The target was human ENPP4 (UniProt Q9Y6X5).

Target sequence: LPPKLLLVSFDGFRADYLKNYEFPHLQNFIKEGVLVEHVKNVFITKTFPNHYSIVTGLYEESHGIVANSMYDAVTKKHFSDSNDKDPFWWNEAVPIWVTNQLQENRSSAAAMWPGTDVPIHDTISSYFMNYNSSVSFEERLNNITMWLNNSNPPVTFATLYWEEPDASGHKYGPEDKENMSRVLKKIDDLIGDLVQRLKMLGLWENLNVIITSDHGMTQCSQDRLINLDSCIDHSYYTLIDLSPVAAILPKINRTEVYNKLKNCSPHMNVYLKEDIPNRFYYQHNDRIQPIILVADEGWTIVLNESSQKLGDHGYDNSLPSMHPFLAAHGPAFHKGYKHSTINIVDIYPMMCHILGLKPHPNNGTFGHTKCLLVDQWCI

Starting nanobody, numbered sequentially along the chain: QVQLVESGGGLVQPGGSLRLSCVASGFTFSAYEWTAIGWFRQAPGKEREGLSDIYGRSESINSYSDSVKGRFTISRDNAKNTVYLQMNSLKPEDTAVYYCAAGVYVVKSDEWTYDYWGQGTQVTVSS

In silico complex, binder last:
């Protein structure tokens, strides 16, 4: 039988939620599979960049999806809600579903994973859903399982995306135990439904399943605001993205804009593009603006107004609060194995190995994940 | 189109109670996972304050601000497409215009956006 892989993301699932809340279904999934307790994601720790890093194995500067809001200075294009499906943005890399679908006698399927409703390198999954946040988890799961079970050529790689706990994390913050407990219980029930459905359809024994996330969440507060308007007039720059990493395109001399910003707040680092720390791997792309502002954890950059967010992400990727987890189950994976840390870019070469695909050049290290796999000698 | 109509405001003595209702038309709020109905208030000279919201399909998730937690209770009646705010132990500082609003979560902006607002109902707490 050809190897099959289902990749599932629950957006904003902070790694330490596993320790701090009850997950009977996810814990049973882990008990029969593997757990990576922390996944070090890419900077900036936002949804679109990290989902694309998972499926390309590349840092953001290399795959070109450098934020949720972007401006390309060469073409003058803006990446926004109205323009995020233009293949131009996505074509700097080849995601795994494209590589998989180009193999003889294989297809790919997608339920809402970022980028899967875009024809990348003139290729789109044979089965996909246009993104629509109103579509229930049950409907997404019904489509994915139908495609895994009934497609010709067979679906060998499938993705499934869900917006929680990110949505609730922004609304309540990760420290709101009452609300987050209810949200996370609902997610655990969805994981139980997923596993039960796969068992009932006869898919469970021969399907590899990865459950992961793109980033975590940290607590914000109205007491921790950085008012950008108090430091610089709007007329001096174009704002490409605001918080917690602001992307600043100067309208006047860059050094003047930098000097107005550098002492704006002790809770914000101001970087000229060439001075962005090398550890971020966030410099070598024209979509990264000449000045970025990076707020300290839990601080929110605002213009002239309060923030409604009680939780946020996008901060320094060294912060444990920004890290998701990874769990996996299936014939390729050990049973009951726990691993401490991998890099999010390491997931791509592992998935390519499971599927028998030749990976494109990438930033992942297969050796970081080989102890999860039954066919690898871990010593 | 989408309409939200508040009712149940009025004058009440400190320590008293009121029950606000928000009737939605033009959509069925319980049909969508990330459509929230929230209660907000605005006192004269102050910014609008979020008080409570409720969202979710079959199992709702309720939240409360610290200023009202323990005193106010949000609930919904899916058959009537109505959300309630039960306000107990009212204080003079609860005096405000109370609004209901409908919002959705937008992944790309990481924000809940409340695009539909009721006209508001006045609540006055005084002896």
């Amino acid at each position: 039988l050809p190897p099959k892989l289902l990749l599932v993301s629950f957006d904003g699932f902070r790694a330490d939620y596993l320790k701090n809340y009850e997950f009977p279904h996810l814990q049973n999934f882990i008990k029969e599979g593997v757990l990576v307790e922390h996944v070090k994601n890419v900077f900036i720790t936002k949804t679109f960049p990290n989902h694309y890093s998972i499926v390309t194995g590349l840092y953001e500067e290399s795959h070109g999806i450098v934020a949720n809001s972007m401006y390309d200075a060469v073409t003058k294009k803006h990446f926004s809600d109205s323009n995020d499906k233009d293949p131009f943005w996505w074509n700097e890399a080849v995601p795994i579903w494209v590589t998989n679908q180009l193999q003889e006698n294989r297809s790919s399927a997608a339920a809402m994973w970022p980028g899967t409703d875009v024809p990348i390198h003139d290729t789109i999954s044979s089965y996909f859903m246009n993104y629509n946040s109103s579509v229930s988890f049950e409907e997404r799961l019904n489509n994915i399982t139908m495609w895994l079970n009934n497609s010709n050529p067979p679906v060998t790689f499938a993705t499934l995306y869900w917006e929680e706990p990110d949505a609730s994390g922004h609304k309540y913050g990760p420290e709101d135990k009452e609300n987050m407990s209810r949200v996370l219980k609902k997610i655990d029930d969805l994981i139980g439904d997923l596993v039960q459905r796969l068992k009932m359809l006869g898919l469970w024994e021969n399907l590899n399943v990865i459950i992961t996330s793109d980033h975590g969440m940290t607590q914000c507060s109205q007491d921790r605001l950085i008012n950008l308007d108090s430091c610089i007039d709007h007329s001096y720059y174009t704002l490409i993205d605001l918080s917690p990493v602001a992307a600043i395109l100067p309208k006047i001399n860059r050094t003047e804009v930098y000097n107005k910003l550098k002492n704006c707040s002790p809770h914000m680092n101001v970087y000229l593009k060439e001075d962005i720390p090398n550890r971020f791997y966030y410099q070598h792309n024209d979509r990264i603006q000449p000045i970025i502002l990076v707020a300290d954890e839990g601080w929110t950059i605002v213009l002239n107004e309060s923030s409604q967010k009680l939780g946020d992400h996008g901060y320094d990727n060294s912060l444990p609060s920004m890290h998701p987890f990874l769990a996996a189950h299936g014939p390729a994976f050990h049973k009951g194995y726990k691993h401490s840390t991998i890099n999010i870019v390491d997931i791509y070469p592992m998935m390519c190995h499971i599927l028998g695909l030749k990976p494109h050049p990438n930033n992942g290290t297969f050796g970081h994940t080989k102890c999860l796999l039954v066919d690898q000698w871990c010593i | 189109q989408v309409q939200l109509v508040e009712s149940g405001g009025g004058l009440v003595q400190p320590g008293g109670s009121l029950r606000l209702s928000c009737v939605a038309s033009g959509f069925t709020f319980s049909a969508y996972e990330w459509t929230a109905i929230g209660w907000f208030r605005q006192a004269p000279g102050k910014e609008r304050e979020g008080l409570s919201d409720i969202y979710g399909r079959s199992e709702s998730i309720n939240s409360y601000s610290d200023s009202v937690k323990g005193r106010f209770t949000i609930s919904r009646d899916n058959a009537k497409n109505t959300v309630y705010l039960q306000m107990n132990s009212l204080k003079p500082e609860d005096t405000a215009v109370y609004y209901c609003a409908a919002g959705v979560y937008v992944v790309k902006s990481d924000e809940w956006t409340y695009d539909y607002w009721g006209q508001g109902t006045q609540v006055t707490v005084s002896s």

All structures and outcomes here were computed rather than measured, so every binding call is a prediction from a modelled interface.

Predicted affinity following Y55F+I61Q turned out far lower than for the starting nanobody, which served as the template. In the binder's CDR2, Y55 had hydrogen-bonded to target E164 and S168 and rested against K171 and Y172, while I61 lay on target Y172 and V183. The variant could not be placed reliably, so there were no new contacts to read. Phenylalanine lacks the hydroxyl and glutamine is more polar than isoleucine, so either mutation could have contributed.

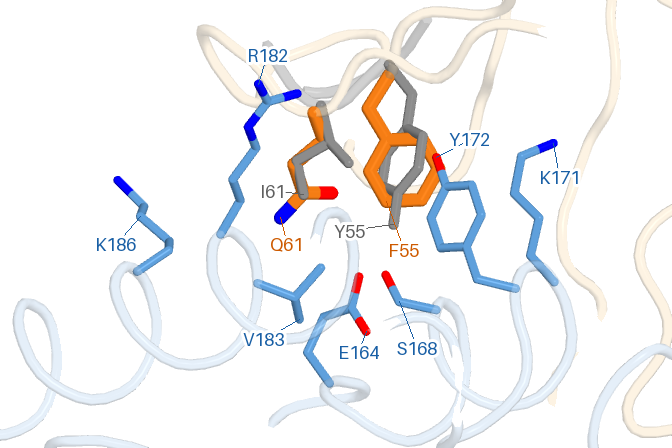
Y55F+I61Q near target E164, S168, Y172 and V183, with old side chains in gray, new ones in orange and target residues in blue. These views use one predicted model apiece and draw its polar contacts as dashes; the text goes by what most predictions agree on, which may be fewer bonds.

As a result of Y55F+E59Q, computed affinity decreased sharply, again without a dependable pose. Binder E59 had made a backbone hydrogen bond to target K186 and sat near the like-charged D189. A neutral glutamine should ease that repulsion, so I suspected the recurring Y55F more.

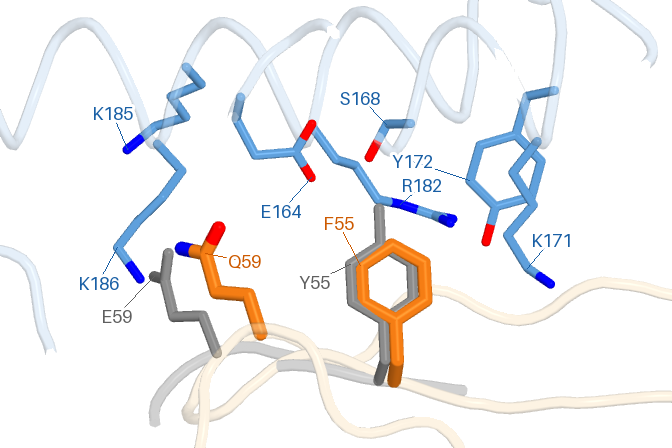
Y55F+E59Q shown with target E164, S168, K171, Y172 and K186.

After Y55F+E59M, the binder showed a large loss in predicted affinity relative to the template, and its position on the target was uncertain. Y55F had now fared badly alongside three different mutations. It was never tested alone, but the simplest inference was that this polar patch of the target needed a hydrogen-bonding group at binder position 55.

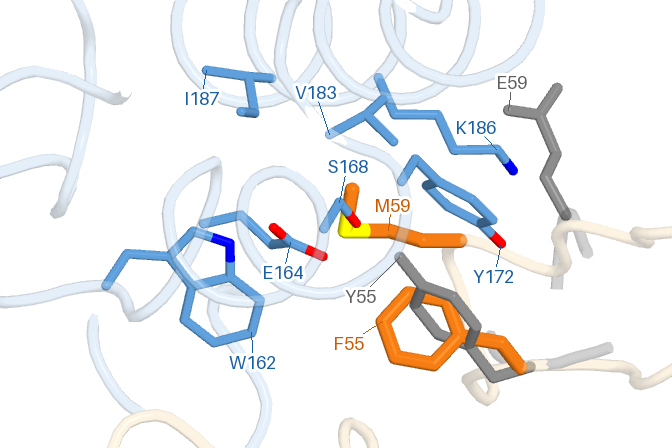
Y55F+E59M shown with target E164, S168, Y172 and K186.

For W34G+D110Y, the computed binding call was much weaker than the template, with no trustworthy pose. W34 in the binder's CDR1 had covered target S133, W162, E163, E164 and A167. D110 in CDR3 had formed a salt bridge with target K46 and hydrogen bonds with H170 and H313, despite the nearby acids D166 and D312. Glycine removed a broad packing surface, and tyrosine put a bulky neutral ring where a small anion had been. Either change could explain the loss.

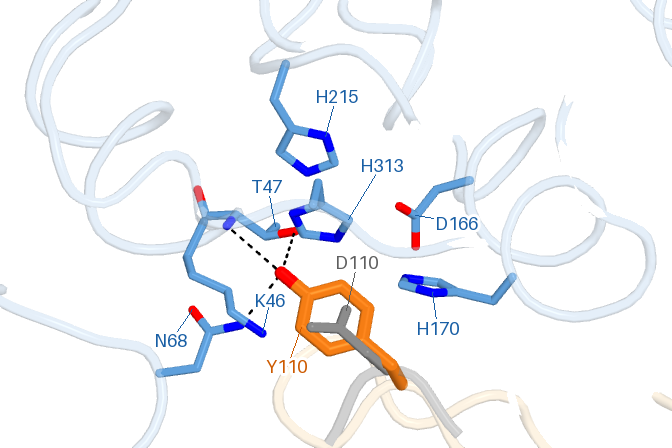
D110Y among target K46, D166, H170 and H313.

As for W34F+V104E, the binder ended up binding far better in the prediction, and this variant became the template. F34 kept the packing on target W162, E163, E164 and A167, giving up only S133. Binder position 104 made no consistent target contact as either valine or glutamate, while binder D53 gained a hydrogen bond to target Y172. The smaller ring may have fitted more comfortably, or E104 may have influenced the shape of CDR3, but the contacts did not explain so large a gain.

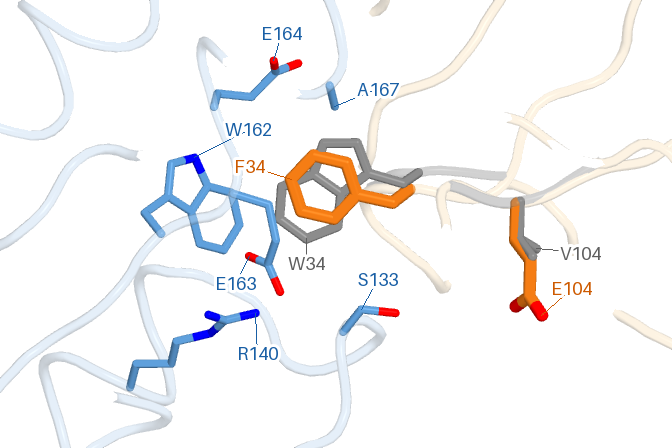
W34F+V104E with target S133, W162, E163, E164 and A167.

Predicted affinity following V107L+S109Q turned out essentially unchanged, so the template stayed. Binder V107 had leaned on target E163, whereas the longer leucine reached the aromatic F48, Y131 and Y161. Binder residue 109 only grazed target K309 in either form. Meanwhile binder K108 picked up target D81 but lost its packing and backbone hydrogen bond with N68, so gains and losses along the loop may have cancelled.

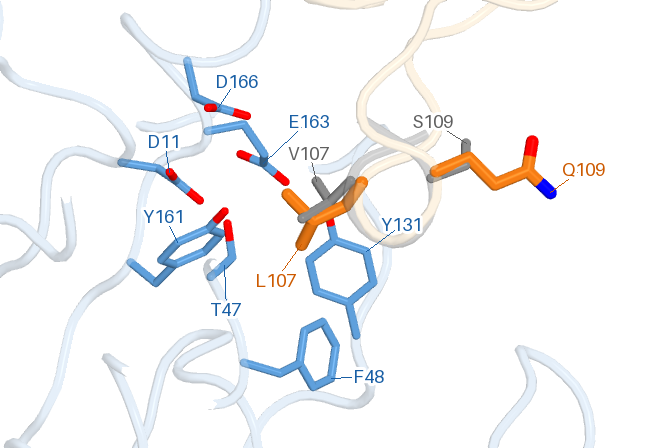
V107L+S109Q with target F48, Y131, Y161 and E163.

As a result of E33N+E111D, modelled affinity held about level, and neither mutation was kept. Binder E33 had packed against target W162 and formed a salt bridge with K186. N33 retained the packing and hydrogen-bonded to the target backbone at S133 and V135, while binder E59 took over the pairing with K186. Binder residue 111 lay against target K309 before and after. A negative charge at position 33 therefore seemed dispensable, at least with these replacement contacts.

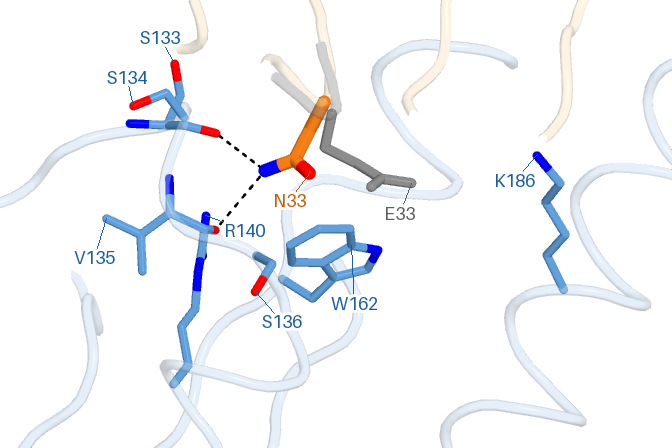
E33N beside target S133, V135, W162 and K186.

After E33S, the binder showed a loss in predicted affinity relative to the template. Serine merely brushed target W162 and the stretch from S133 to S136, and the salt bridge to K186 was gone. Elsewhere, binder S60 and N62 gained backbone hydrogen bonds, while D53 and Y55 lost their hydrogen bonds to target Y172 and E164, respectively. Given that asparagine had been tolerated, serine was probably too short to pack properly against W162.

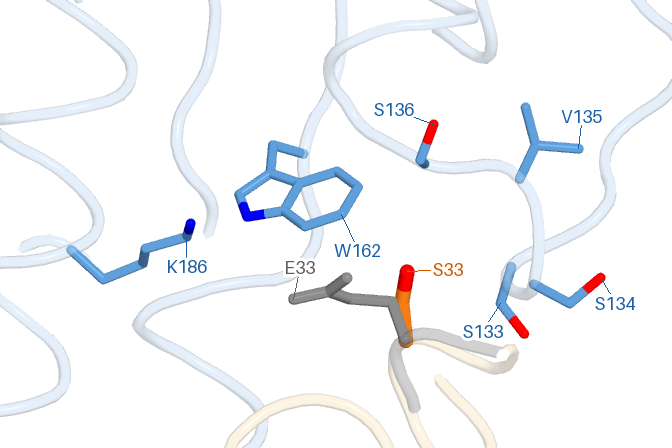
E33S beside target S133, S134, V135, S136 and W162.

For E33D+I61Y, the computed binding call was an improvement, and both mutations entered the template. D33 stayed against target W162 without the K186 salt bridge, in keeping with packing mattering more than that ion pair. Binder I61 had by this point contacted only target V183, whereas Y61 spread across Y172, R182 and V183. Its neighbours S60 and N62 gained backbone hydrogen bonds to target R182 and Y172, although binder D53 and Y114 lost hydrogen bonds. The broader aromatic surface was a plausible source of the gain, but no variant separated the two mutations.

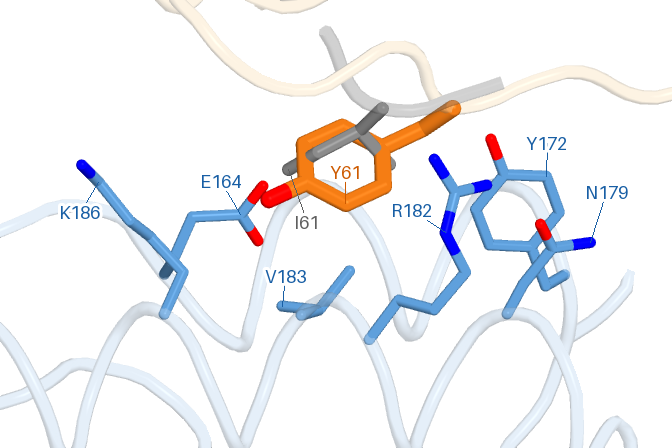
I61Y with target Y172, R182 and V183.

As for Y55R, the binder ended up with predicted binding about as good as before, and the template kept its tyrosine. Arginine preserved the hydrogen bond to target S168 and the packing on K171, and it formed a salt bridge with E164 where tyrosine had made a hydrogen bond. Contacts with target Y172 were lost at binder positions 55, 61 and 62. Set beside the Y55F variants, this suggested that a long side chain with a polar tip mattered more than the ring itself.

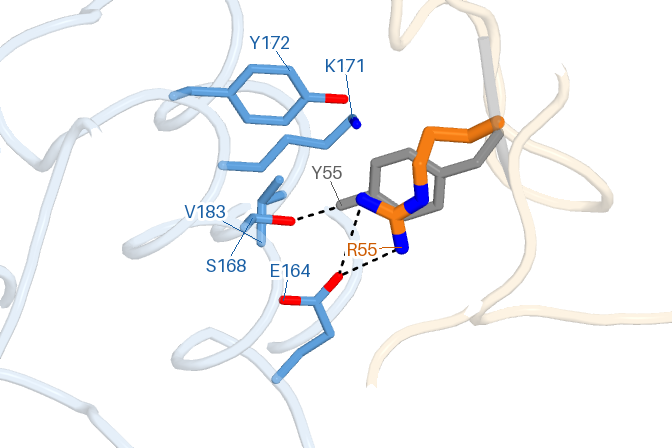
Y55R with target E164, S168, K171 and Y172.

Predicted affinity following N62T turned out higher, making this variant the template. Binder N62 had made backbone hydrogen bonds to target Y172 and N179, and T62 kept only the one to Y172. Binder R57 settled against target S136 and binder S63 against K171, while Y55 lost its bond to target E164 and Y61 its packing on Y172. The mutation was tested alone, yet its own contacts did not account for the gain. The beta-branched threonine may have favored a slightly different CDR2 conformation.

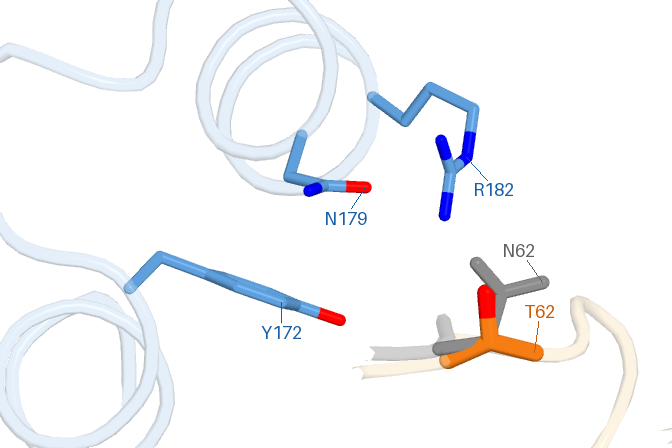
N62T near target Y172, N179 and R182.

As a result of F34V+E111M, computed affinity decreased. Binder F34 had lain across target W162, E163, E164 and A167, whereas valine made only glancing contact with S133, E164 and A167. Binder M111 packed against target Q308, where glutamate had just skimmed K309, and binder K108 lost its salt bridge to target D84. Losing the ring looked the likelier cause, consistent with the W34G variant, though both came with a second mutation.

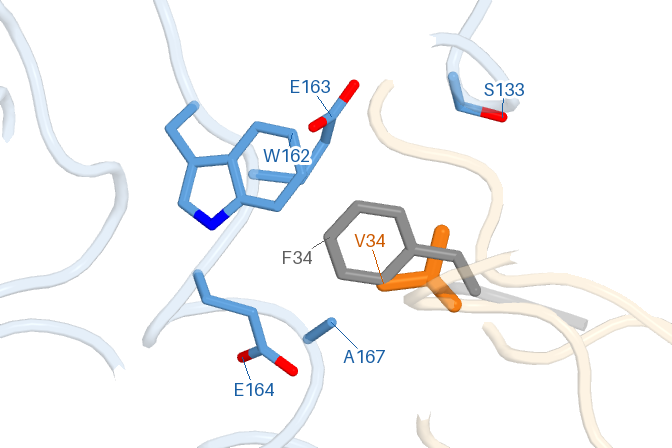
F34V with target S133, W162, E163, E164 and A167.

After E59D+Y105N, the binder showed a steep loss in predicted affinity and had no reliable pose. In the template, E59 had no lasting target contact, while Y105 in CDR3 hydrogen-bonded to target D166 and H170 and packed against A167 and H170. That made Y105N the stronger suspect, since asparagine can form hydrogen bonds but has neither the reach nor the broad face of tyrosine.

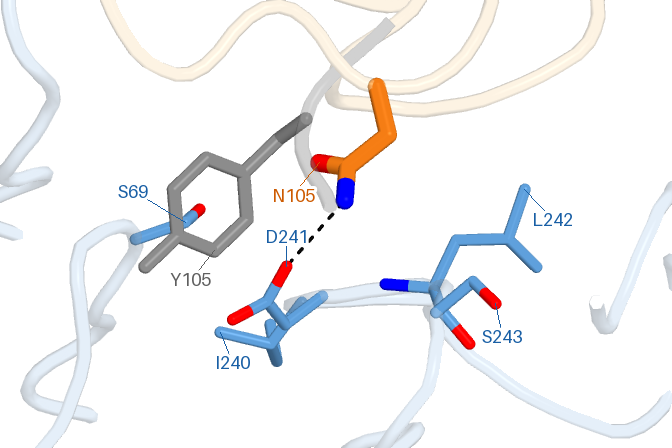
Y105N, with the old binder laid onto the new pose, near target S69, I240, D241, L242 and S243.

For F34Y+Y105R, the computed binding call was far weaker than the template, and the pose was too uncertain to interpret. F34Y added a hydroxyl to a ring that had been packed against target W162 through E164. Y105R replaced the rigid ring on target A167 and H170 with a flexible cation. Arginine might in principle have paired with target D166, but both variants lacking Y105 did badly, which hinted that the tyrosine mattered without clearing F34Y.

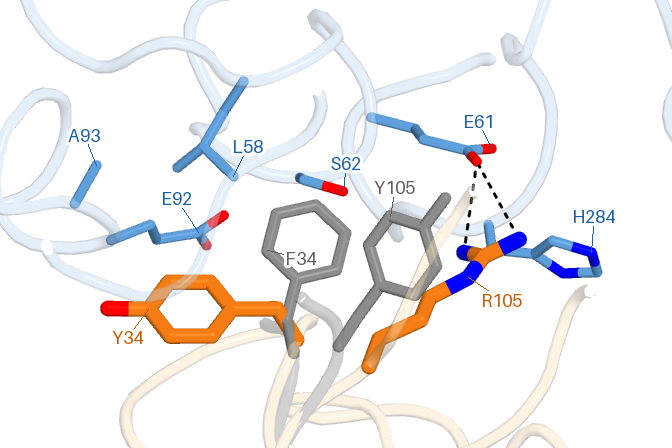
F34Y+Y105R, with the old binder laid onto the new pose, near target L58, E61, S62, E92 and H284.

The best design overall carried E33D+W34F+I61Y+N62T+V104E. It had a confidently modelled interface and was predicted to bind far better than the starting nanobody.

Final sequence: QVQLVESGGGLVQPGGSLRLSCVASGFTFSAYDFTAIGWFRQAPGKEREGLSDIYGRSESYTSYSDSVKGRFTISRDNAKNTVYLQMNSLKPEDTAVYYCAAGEYVVKSDEWTYDYWGQGTQVTVSS

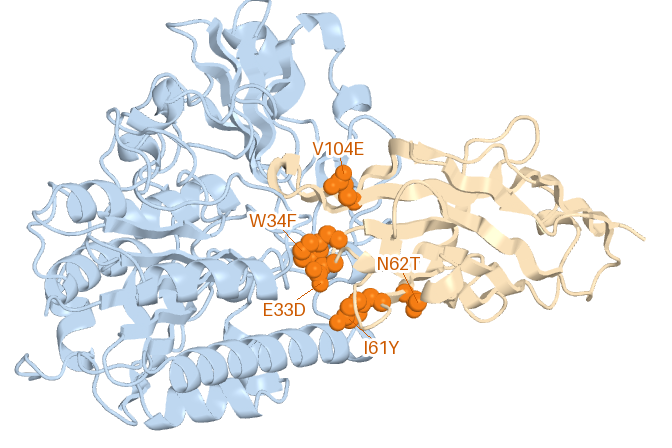
The whole final complex, with the target in pale blue, the binder in pale orange and side chains that differ from the start as orange spheres.

Taken together, the predictions favored aromatic packing and well-placed polar groups along the target stretch from W162 to Y172. In the binder's CDR1, that meant phenylalanine at 34 and a side chain at 33 able to pack against target W162, as aspartate, asparagine and glutamate all did. In CDR2, they favored tyrosine or arginine at 55 to reach target S168, tyrosine at 61 over target R182 and V183, and threonine at 62.

In CDR3, the favored design kept Y105 on target D166 and H170, K108 paired with target D84, D110 paired with target K46, and W112 on target A167 and K171. K108 and W112 were never varied, so their case rested on contacts alone, while positions 107, 109 and 111 tolerated modest changes. The mutations to avoid were serine at 33 and, on the evidence of paired mutations only, shrinking 34 to valine or glycine, removing the polar tip at 55, replacing Y105, or putting a bulky neutral residue at 110.